# Designing a minibinder against a gamma-butyrobetaine hydroxylase-like domain

This site poses a problem of mixed chemistry. Aromatic and aliphatic side chains lie among charged groups and backbone that can form hydrogen bonds, so a binder must cover greasy surface without leaving polar atoms stranded. The target is a gamma-butyrobetaine hydroxylase-like N-terminal domain-containing protein from Alteromonadales, possibly just one domain of it.

Target sequence: MALTMISITDAQLHCDSSLVKVCFDDNSNHFISFELLRIYSPMACKVPDGHQQPRLVTDKAFVRVDKMTHLPKGGLTITFDDGHFSGIFEPHYLLKLCQEQDSLWCDYLARFKAAQQWRNNTISAQVLY

Starting binder, 76 residues: GRLREIPGDSLNEEVFEAYLSSPQLAMHAFVVYWRRVRRRREREYREAKRILDRLEERLGLSPEEVERIVRERLGQ

Backbone model:
């Protein structure tokens, strides 16, 4: 099925809440956290050369936004206070993040717990020897 | 335009209702406001406490349950 044309009509930075409000031309409005945007930014999802998975993003519960830009061609870019540039959130990708944020968060927590378990086992082995 | 900040968004009922609409957003709010209450910074404390109390009431969670959620989320 071809994707419907969707565009971002407004994007608002709610800094006290650490949320972005995104409005689309289908009259839908969504709030999404700075953290989730940081975790699932297009650049954060790139697989590094020689690796099988993107690097796990951690410790971003309190990340801030330094700059947010709504591009003339319709995408959204964000620079976070940790120096990370998001790449371009295309409108349909951003809508997907907004619509699926609960399940995407569950996916992230599963990855985080798996990585934490591995790190704890590795540290314990190193301390013993 | 770099930033389009919304003044006084801690009193924004639209944001509060967003927290209630999504378990992930509710969890996010607990992390944000629980930390502010713990830091006891006067300006932020009253607003954060009010929001946290409202969330706990509307979601039927005790302060102890919220603390566990936040500590688990932060790896503490």
């Amino acid at each position: 099925m071809a994707l419907t044309m969707i565009s971002i009509t407004d994007a608002q930075l709610h800094c006290d809440s650490s949320l972005v409000k995104v409005c689309f031309d289908d009259n839908s409005n969504h709030f999404i956290s700075f953290e989730l945007l940081r975790i699932y930014s297009p650049m954060a999802c790139k697989v590094p050369d020689g690796h099988q998975q993107p690097r796990l993003v951690t410790d971003k519960a309190f990340v801030r936004v330094d700059k947010m830009t709504h591009l003339p061609k319709g995408g959204l870019t964000i620079t976070f206070d940790d120096g990370h540039f998001s790449g371009i959130f295309e409108p349909h990708y951003l809508l997907k993040l907004c619509q699926e944020q609960d399940s995407l968060w569950c996916d992230y927590l599963a990855r985080f717990k798996a990585a934490q378990q591995w790190r704890n086992n590795t540290i314990s082995a190193q301390v013993l020897y | 335009g770099r930033l389009r900040e919304i003044p006084g968004d801690s009193l924004n009922e639209e944001v509060f209702e967003a927290y209630l609409s999504s378990p992930q957003l509710a969890m996010h709010a607990f992390v944000v406001y629980w930390r502010r209450v713990r830091r006891r910074r006067e300006r932020e404390y009253r607003e954060a406490k009010r929001i946290l109390d409202r969330l706990e009431e509307r979601l039927g969670l005790s302060p102890e349950e919220v603390e566990r959620i936040v500590r688990e989320r932060l790896g503490q």

All structures and outcomes here are computer predictions, and none has been measured. Each variant is made from, and compared with, the best design so far, called the reference. Mutations are always in the binder.

## The approach to target Asp102 and Phe31

The first variant has threonine in place of Ser22, a loop residue that hydrogen-bonds to target Asp102. The mutation is predicted to be tolerated, and the reference stays. Threonine keeps the bond and adds some packing against Asp102, so either small hydroxyl side chain seems to serve.

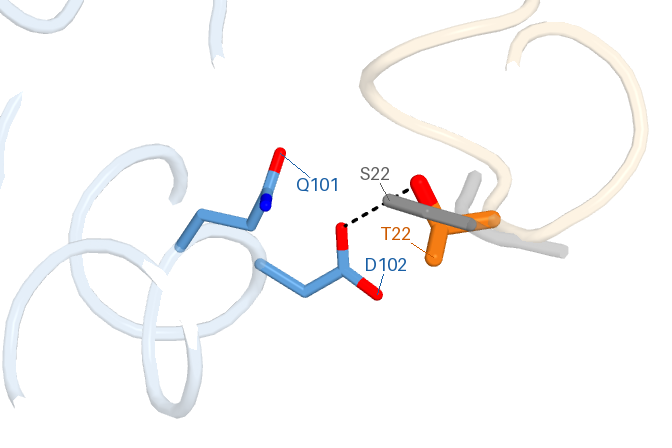
Threonine in place of Ser22 beside target Gln101 and Asp102, with the old side chain gray, the new one orange and target residues blue. Each close-up shows one of several predicted models, with close polar atoms joined by dashes; some don't hold up in repeat predictions, and the text doesn't count them.

Next come isoleucine in place of Leu3, histidine in place of Gln24 and asparagine in place of Tyr33. Leu3 rests on target Leu13, Gln24 in the second helix meets target Asp102 and Trp105, and Tyr33 only grazes the target. The modelled interaction gets much stronger, and this becomes the reference. Ile3 shifts to target Met68 and His70, while Asn33 has no lasting contact. His24 keeps a backbone hydrogen bond to Asp102, stays against Trp105 and adds a hydrogen bond to target Ser33. That bond may help, but the three mutations cannot be separated.

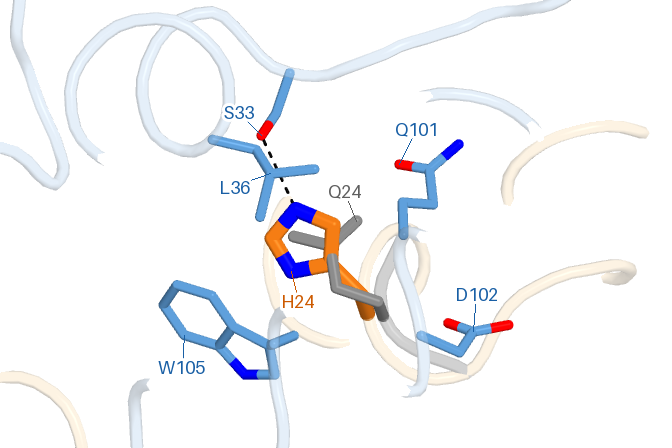
Histidine in place of Gln24, with target Ser33, Leu36, Gln101, Asp102 and Trp105.

Another variant puts glutamine in place of Val15, leucine in place of Pro23 and arginine in place of Leu25. Val15 and Leu25 both lie against target Phe31, Leu25 also reaches Gln101, and Pro23 touches Asp102. The set is predicted to be severely damaging and is dropped. No reliable bound arrangement emerges, so there are no new contacts to read. Putting polar groups in two hydrophobic positions is a plausible cause, although losing the proline could also matter.

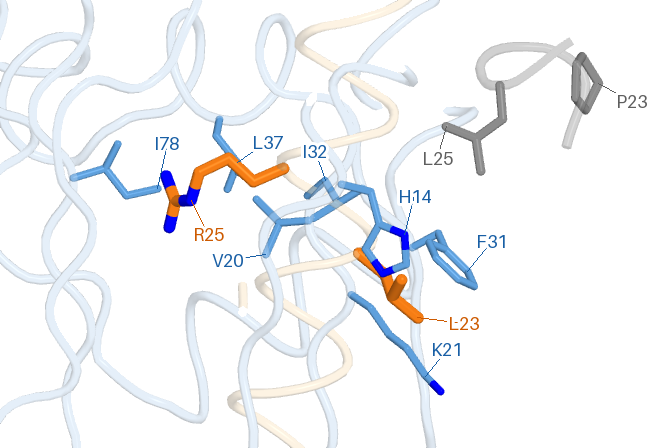
Arginine in place of Leu25 and leucine in place of Pro23, overlaid on the reference pose near target Lys21, Phe31 and Ile32.

## The binder's N-terminal strand and first two helices

Leucine in place of Gly1, glutamine in place of Tyr19 and phenylalanine in place of Val31 arrive together. Gly1 brushes target His70, Tyr19 hydrogen-bonds to target Ser17, and Val31 sits on target Phe62. The modelled interaction is essentially unchanged, so the reference stands. Leu1 covers target Ile8, Thr9, Asp10 and His70, Gln19 lies on target Leu19, and the new phenylalanine stays on Phe62. Binder His28 loses its hydrogen bonds to the target backbone, so gains and losses may cancel.

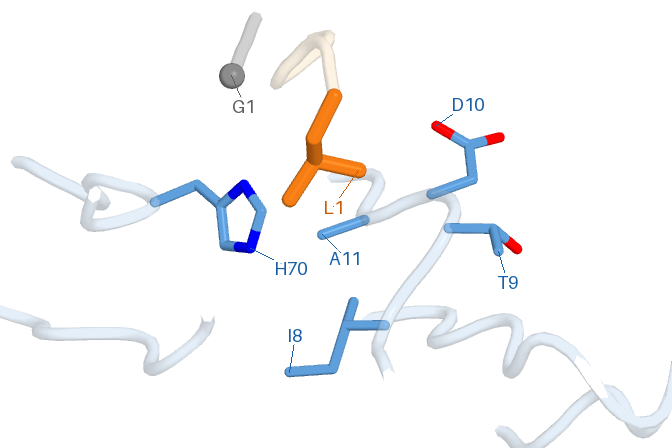
Leucine in place of Gly1 near target Ile8, Thr9, Asp10 and His70, with the earlier binder overlaid on the new pose.

Alanine in place of Val15 tests one first-helix contact with target Phe31 by itself. The modelled interaction gets weaker, and valine stays. Alanine hardly reaches Phe31 or nearby Leu19, which suggests that this position needs enough hydrophobic bulk to span the gap.

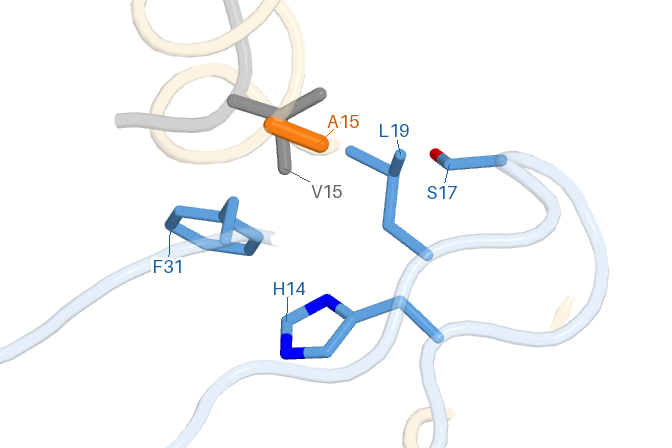
Alanine in place of Val15, with target His14, Ser17, Leu19 and Phe31.

The next variant has leucine in place of Ile3, phenylalanine in place of Ile6 and valine in place of Ala18. Ile3 contacts target Met68 and His70, and Ala18 contacts target Phe31. Ile6, in the strand, lies on target Gln12 and His14 and pairs its backbone with Leu13. The combination is predicted to be tolerated but is not kept. Leu3 returns to Leu13, Val18 stays on Phe31, and Phe6 retains the packing without the backbone bond. These positions appear to allow some variety of hydrophobic shape.

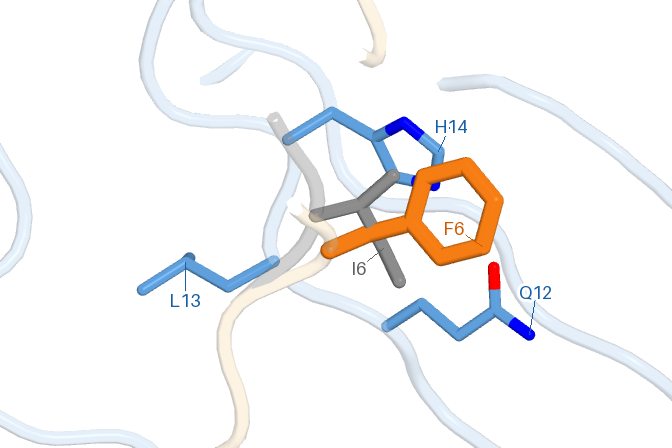
Phenylalanine in place of Ile6, with target Gln12, Leu13 and His14.

Lysine in place of Ala18 again alters that contact with target Phe31. This mutation is predicted to be damaging and is discarded. Lysine still touches the ring, but binder Glu14 stops packing against target Lys21. Since valine is accommodated in the previous variant, lysine's charge or length is the likelier difficulty.

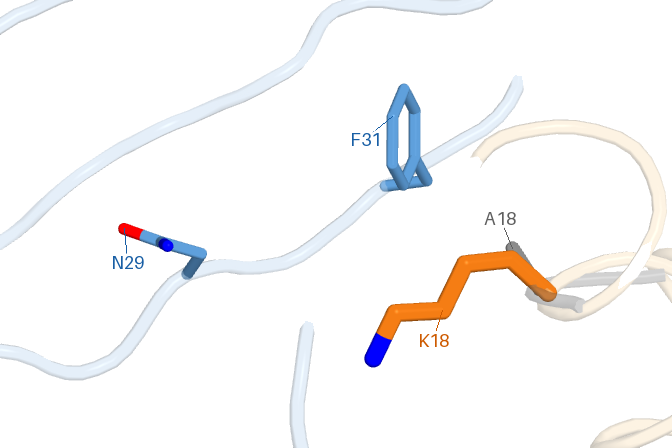
Lysine in place of Ala18, with target Asn29 and Phe31.

With tryptophan in place of Val31, the binder's contact with target Phe62, the modelled interaction gets weaker, and the reference is retained. Tryptophan reaches target Ala61 as well as Phe62, so the contacts do not explain the loss. Phenylalanine is tolerated here alongside other mutations, and the larger double ring may simply fit less well.

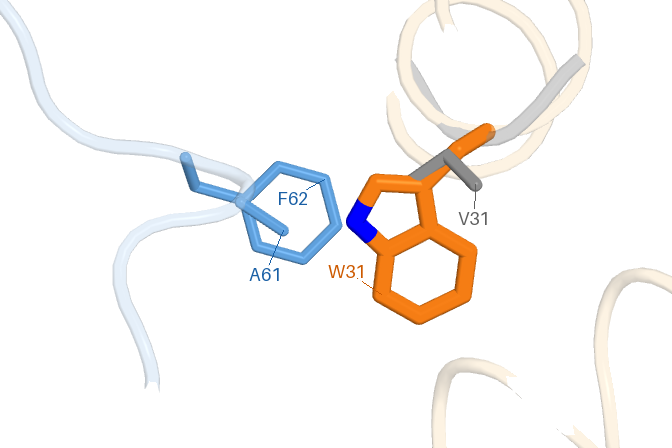
Tryptophan in place of Val31, with target Ala61 and Phe62.

## The third helix and the strand pairing

Methionine in place of Glu56 changes a third-helix residue with no persistent target contact. The mutation is predicted to be advantageous and enters the reference. Met56 also stays clear of the target, while binder Asp9 gains packing on target His14 and hydrogen bonds to the backbone of Cys15 and Asp16. Any effect is presumably indirect.

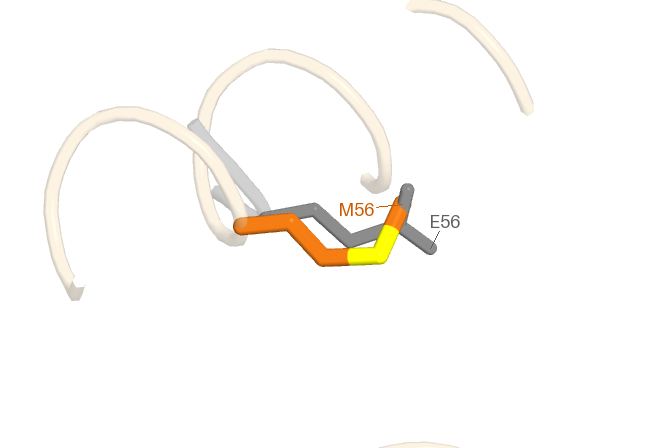
Methionine in place of Glu56, with no target residue near enough to draw.

Leucine in place of Arg4 alters a strand residue that forms a salt bridge with target Asp10 and a backbone hydrogen bond with target Leu13. The modelled interaction gets weaker, so arginine remains. Leucine makes neither bond and only skims the target. The charge pair may help hold the two backbones in register.

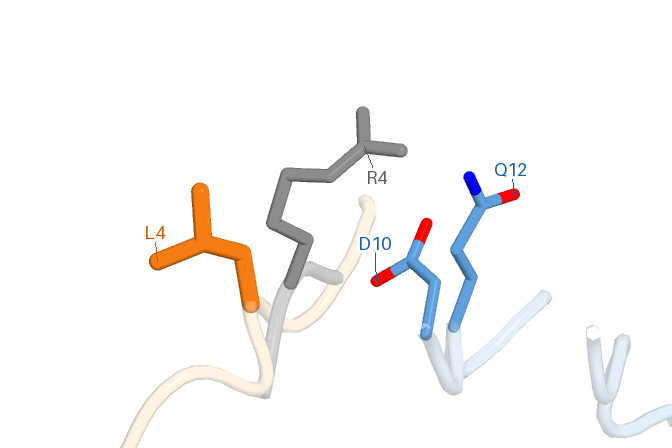
Leucine in place of Arg4, with target Asp10 and Gln12.

## The second helix and its neighbours

One variant combines alanine in place of Ser10, serine in place of His24 and glutamine in place of His28. Ser10 has only glancing contacts, and His24 engages target Ser33, Asp102 and Trp105. His28 hydrogen-bonds to the backbone of target Ser17 and Ser18 and nestles against Ser18, Leu19 and Ser33. The modelled interaction gets far weaker, and the variant is set aside. Ala10 remains peripheral, Ser24 holds Asp102 and Trp105 but loses Ser33, and Gln28 keeps only its packing on Ser33. The histidines probably matter because their rings pack and hydrogen-bond at once, though neither is tested alone.

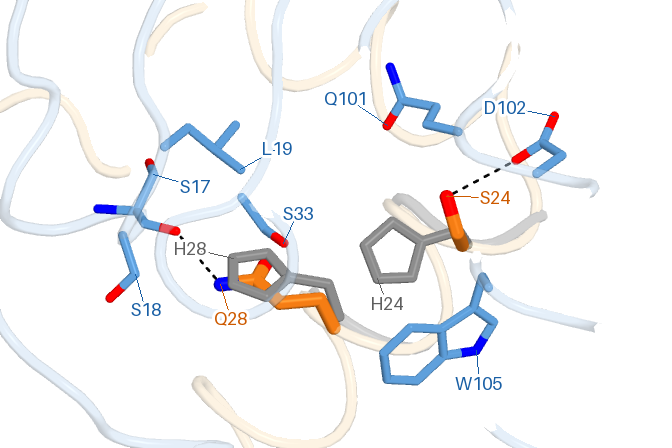
Serine in place of His24 and glutamine in place of His28, with target Ser17, Ser18, Leu19, Ser33, Asp102 and Trp105.

Glutamate in place of Arg35 reverses the charge of a side chain lying on target Phe62. It is predicted to be damaging and is not adopted. The Phe62 contact survives, but an aromatic face generally suits a cation better than a carboxylate, which may account for the loss.

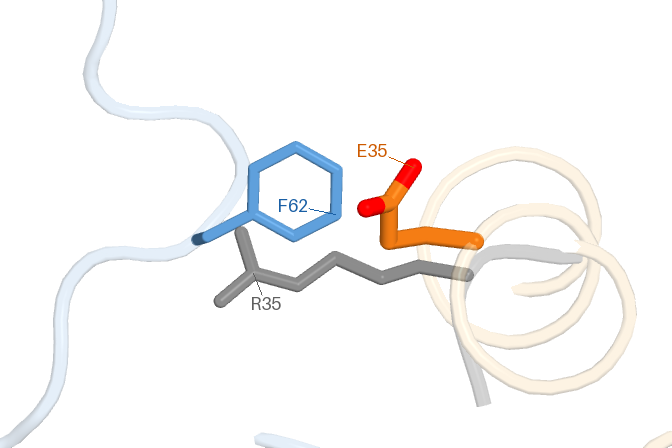
Glutamate in place of binder Arg35, beside target Phe62.

Arginine in place of Glu5, leucine in place of Val15 and leucine in place of Phe30 follow. Glu5 touches target Leu13, Val15 touches target Phe31, and Phe30 has no regular partner on the target. Together they make the modelled interaction stronger, giving a new reference. Arg5 keeps Leu13 and adds a hydrogen bond to the backbone of target Asp66, Leu15 spans target Leu19 and Phe31, and Leu30 stays off the interface. Fuller packing at position 15 would agree with the alanine result, but the credit belongs to the set.

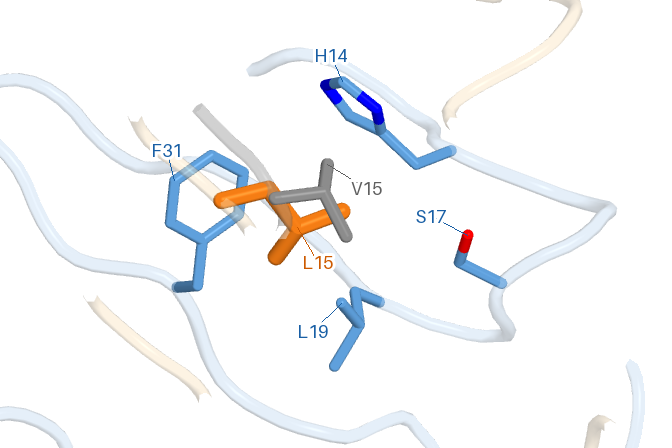
Leucine in place of Val15, with target His14, Ser17, Leu19 and Phe31.

## Around target Phe62 and Asp16

Valine in place of Leu74 shortens a fourth-helix contact with target Phe62. The modelled interaction holds steady, and the reference keeps leucine. Valine still reaches the ring, so either aliphatic side chain seems sufficient.

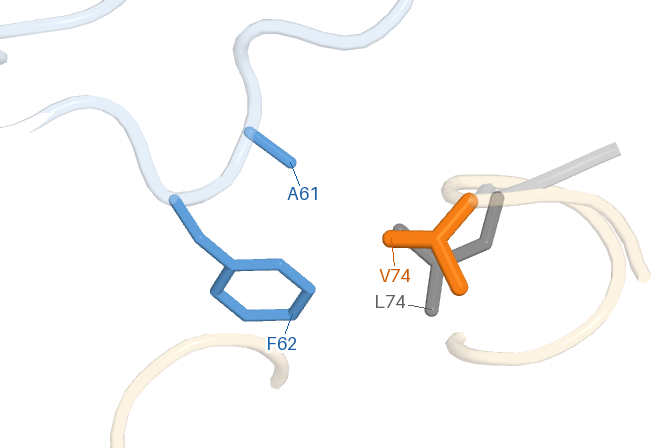
Valine in place of Leu74, with target Ala61 and Phe62.

Proline in place of Arg43 changes a third-helix residue that forms a salt bridge with target Asp16. The mutation is predicted to be advantageous and is carried forward. Proline makes no sustained target contact, but binder Glu44 no longer sits close to the like-charged Asp16. Relief of that repulsion, perhaps through a local change in the helix, may outweigh the lost bridge.

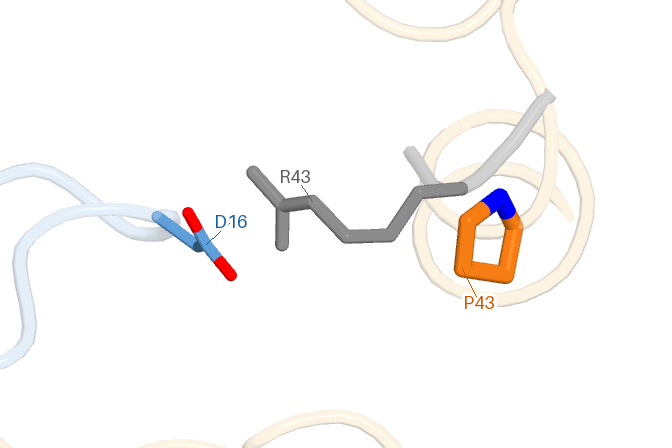
Proline in place of Arg43, near target Asp16.

Lysine in place of Arg35 revisits the binder's charged contact with target Phe62. It is predicted to be tolerated, leaving the reference as it is. Lysine also lies on the ring. Taken with the glutamate result, this suggests that a long, positive side chain matters more than arginine's particular shape.

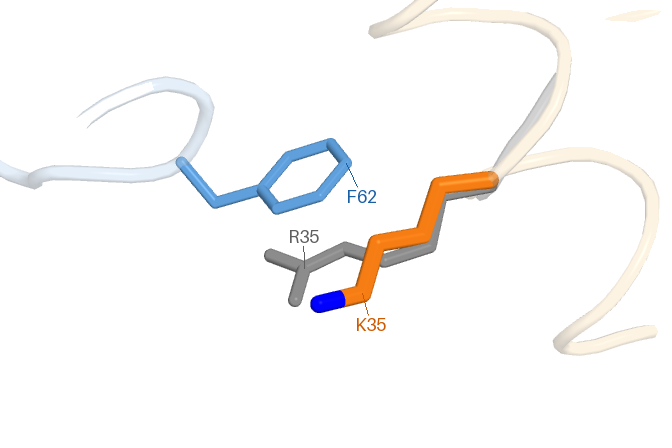
Lysine in place of binder Arg35, beside target Phe62.

## The whole interface

The best design carries Ile3, Arg5, Leu15, His24, Leu30, Asn33, Pro43 and Met56. Its modelled interaction is much stronger than that of the starting binder, and its interface is predicted with confidence.

Final sequence: GRIRRIPGDSLNEELFEAYLSSPHLAMHALVVNWRRVRRRREPEYREAKRILDRLMERLGLSPEEVERIVRERLGQ

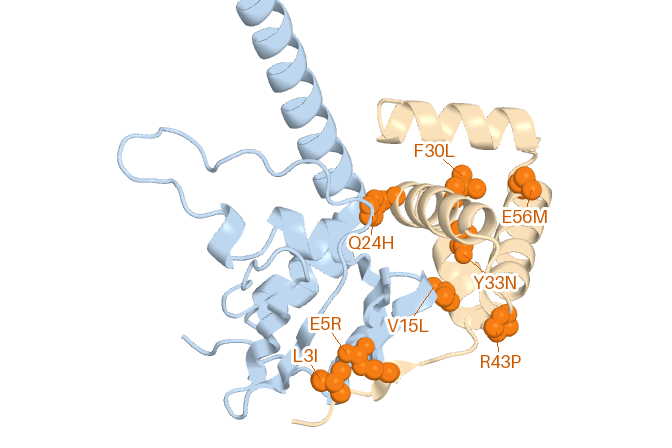
The final complex, with the target pale blue, the binder pale orange and side chains that differ from the start as orange spheres.

The predictions favor a binder strand paired with target Leu13, with Arg4 reaching target Asp10. Over target Phe31 and Leu19, they favor hydrophobic side chains: valine or leucine at binder position 15, a small one at 18 and, less certainly, leucine at 25. Histidines at 24 and 28 appear to suit the polar stretch around target Ser17, Ser18, Ser33 and Asp102, with a small hydroxyl side chain at 22. Around target Phe62, the preference is for moderate hydrophobic bulk at binder positions 31 and 74, and arginine or lysine at 35.

The predictions argue against leucine at binder position 4, alanine at 15, lysine at 18, tryptophan at 31, glutamate at 35 and replacing both histidines together. More tentatively, they favor keeping the binder's glutamates away from target Asp16.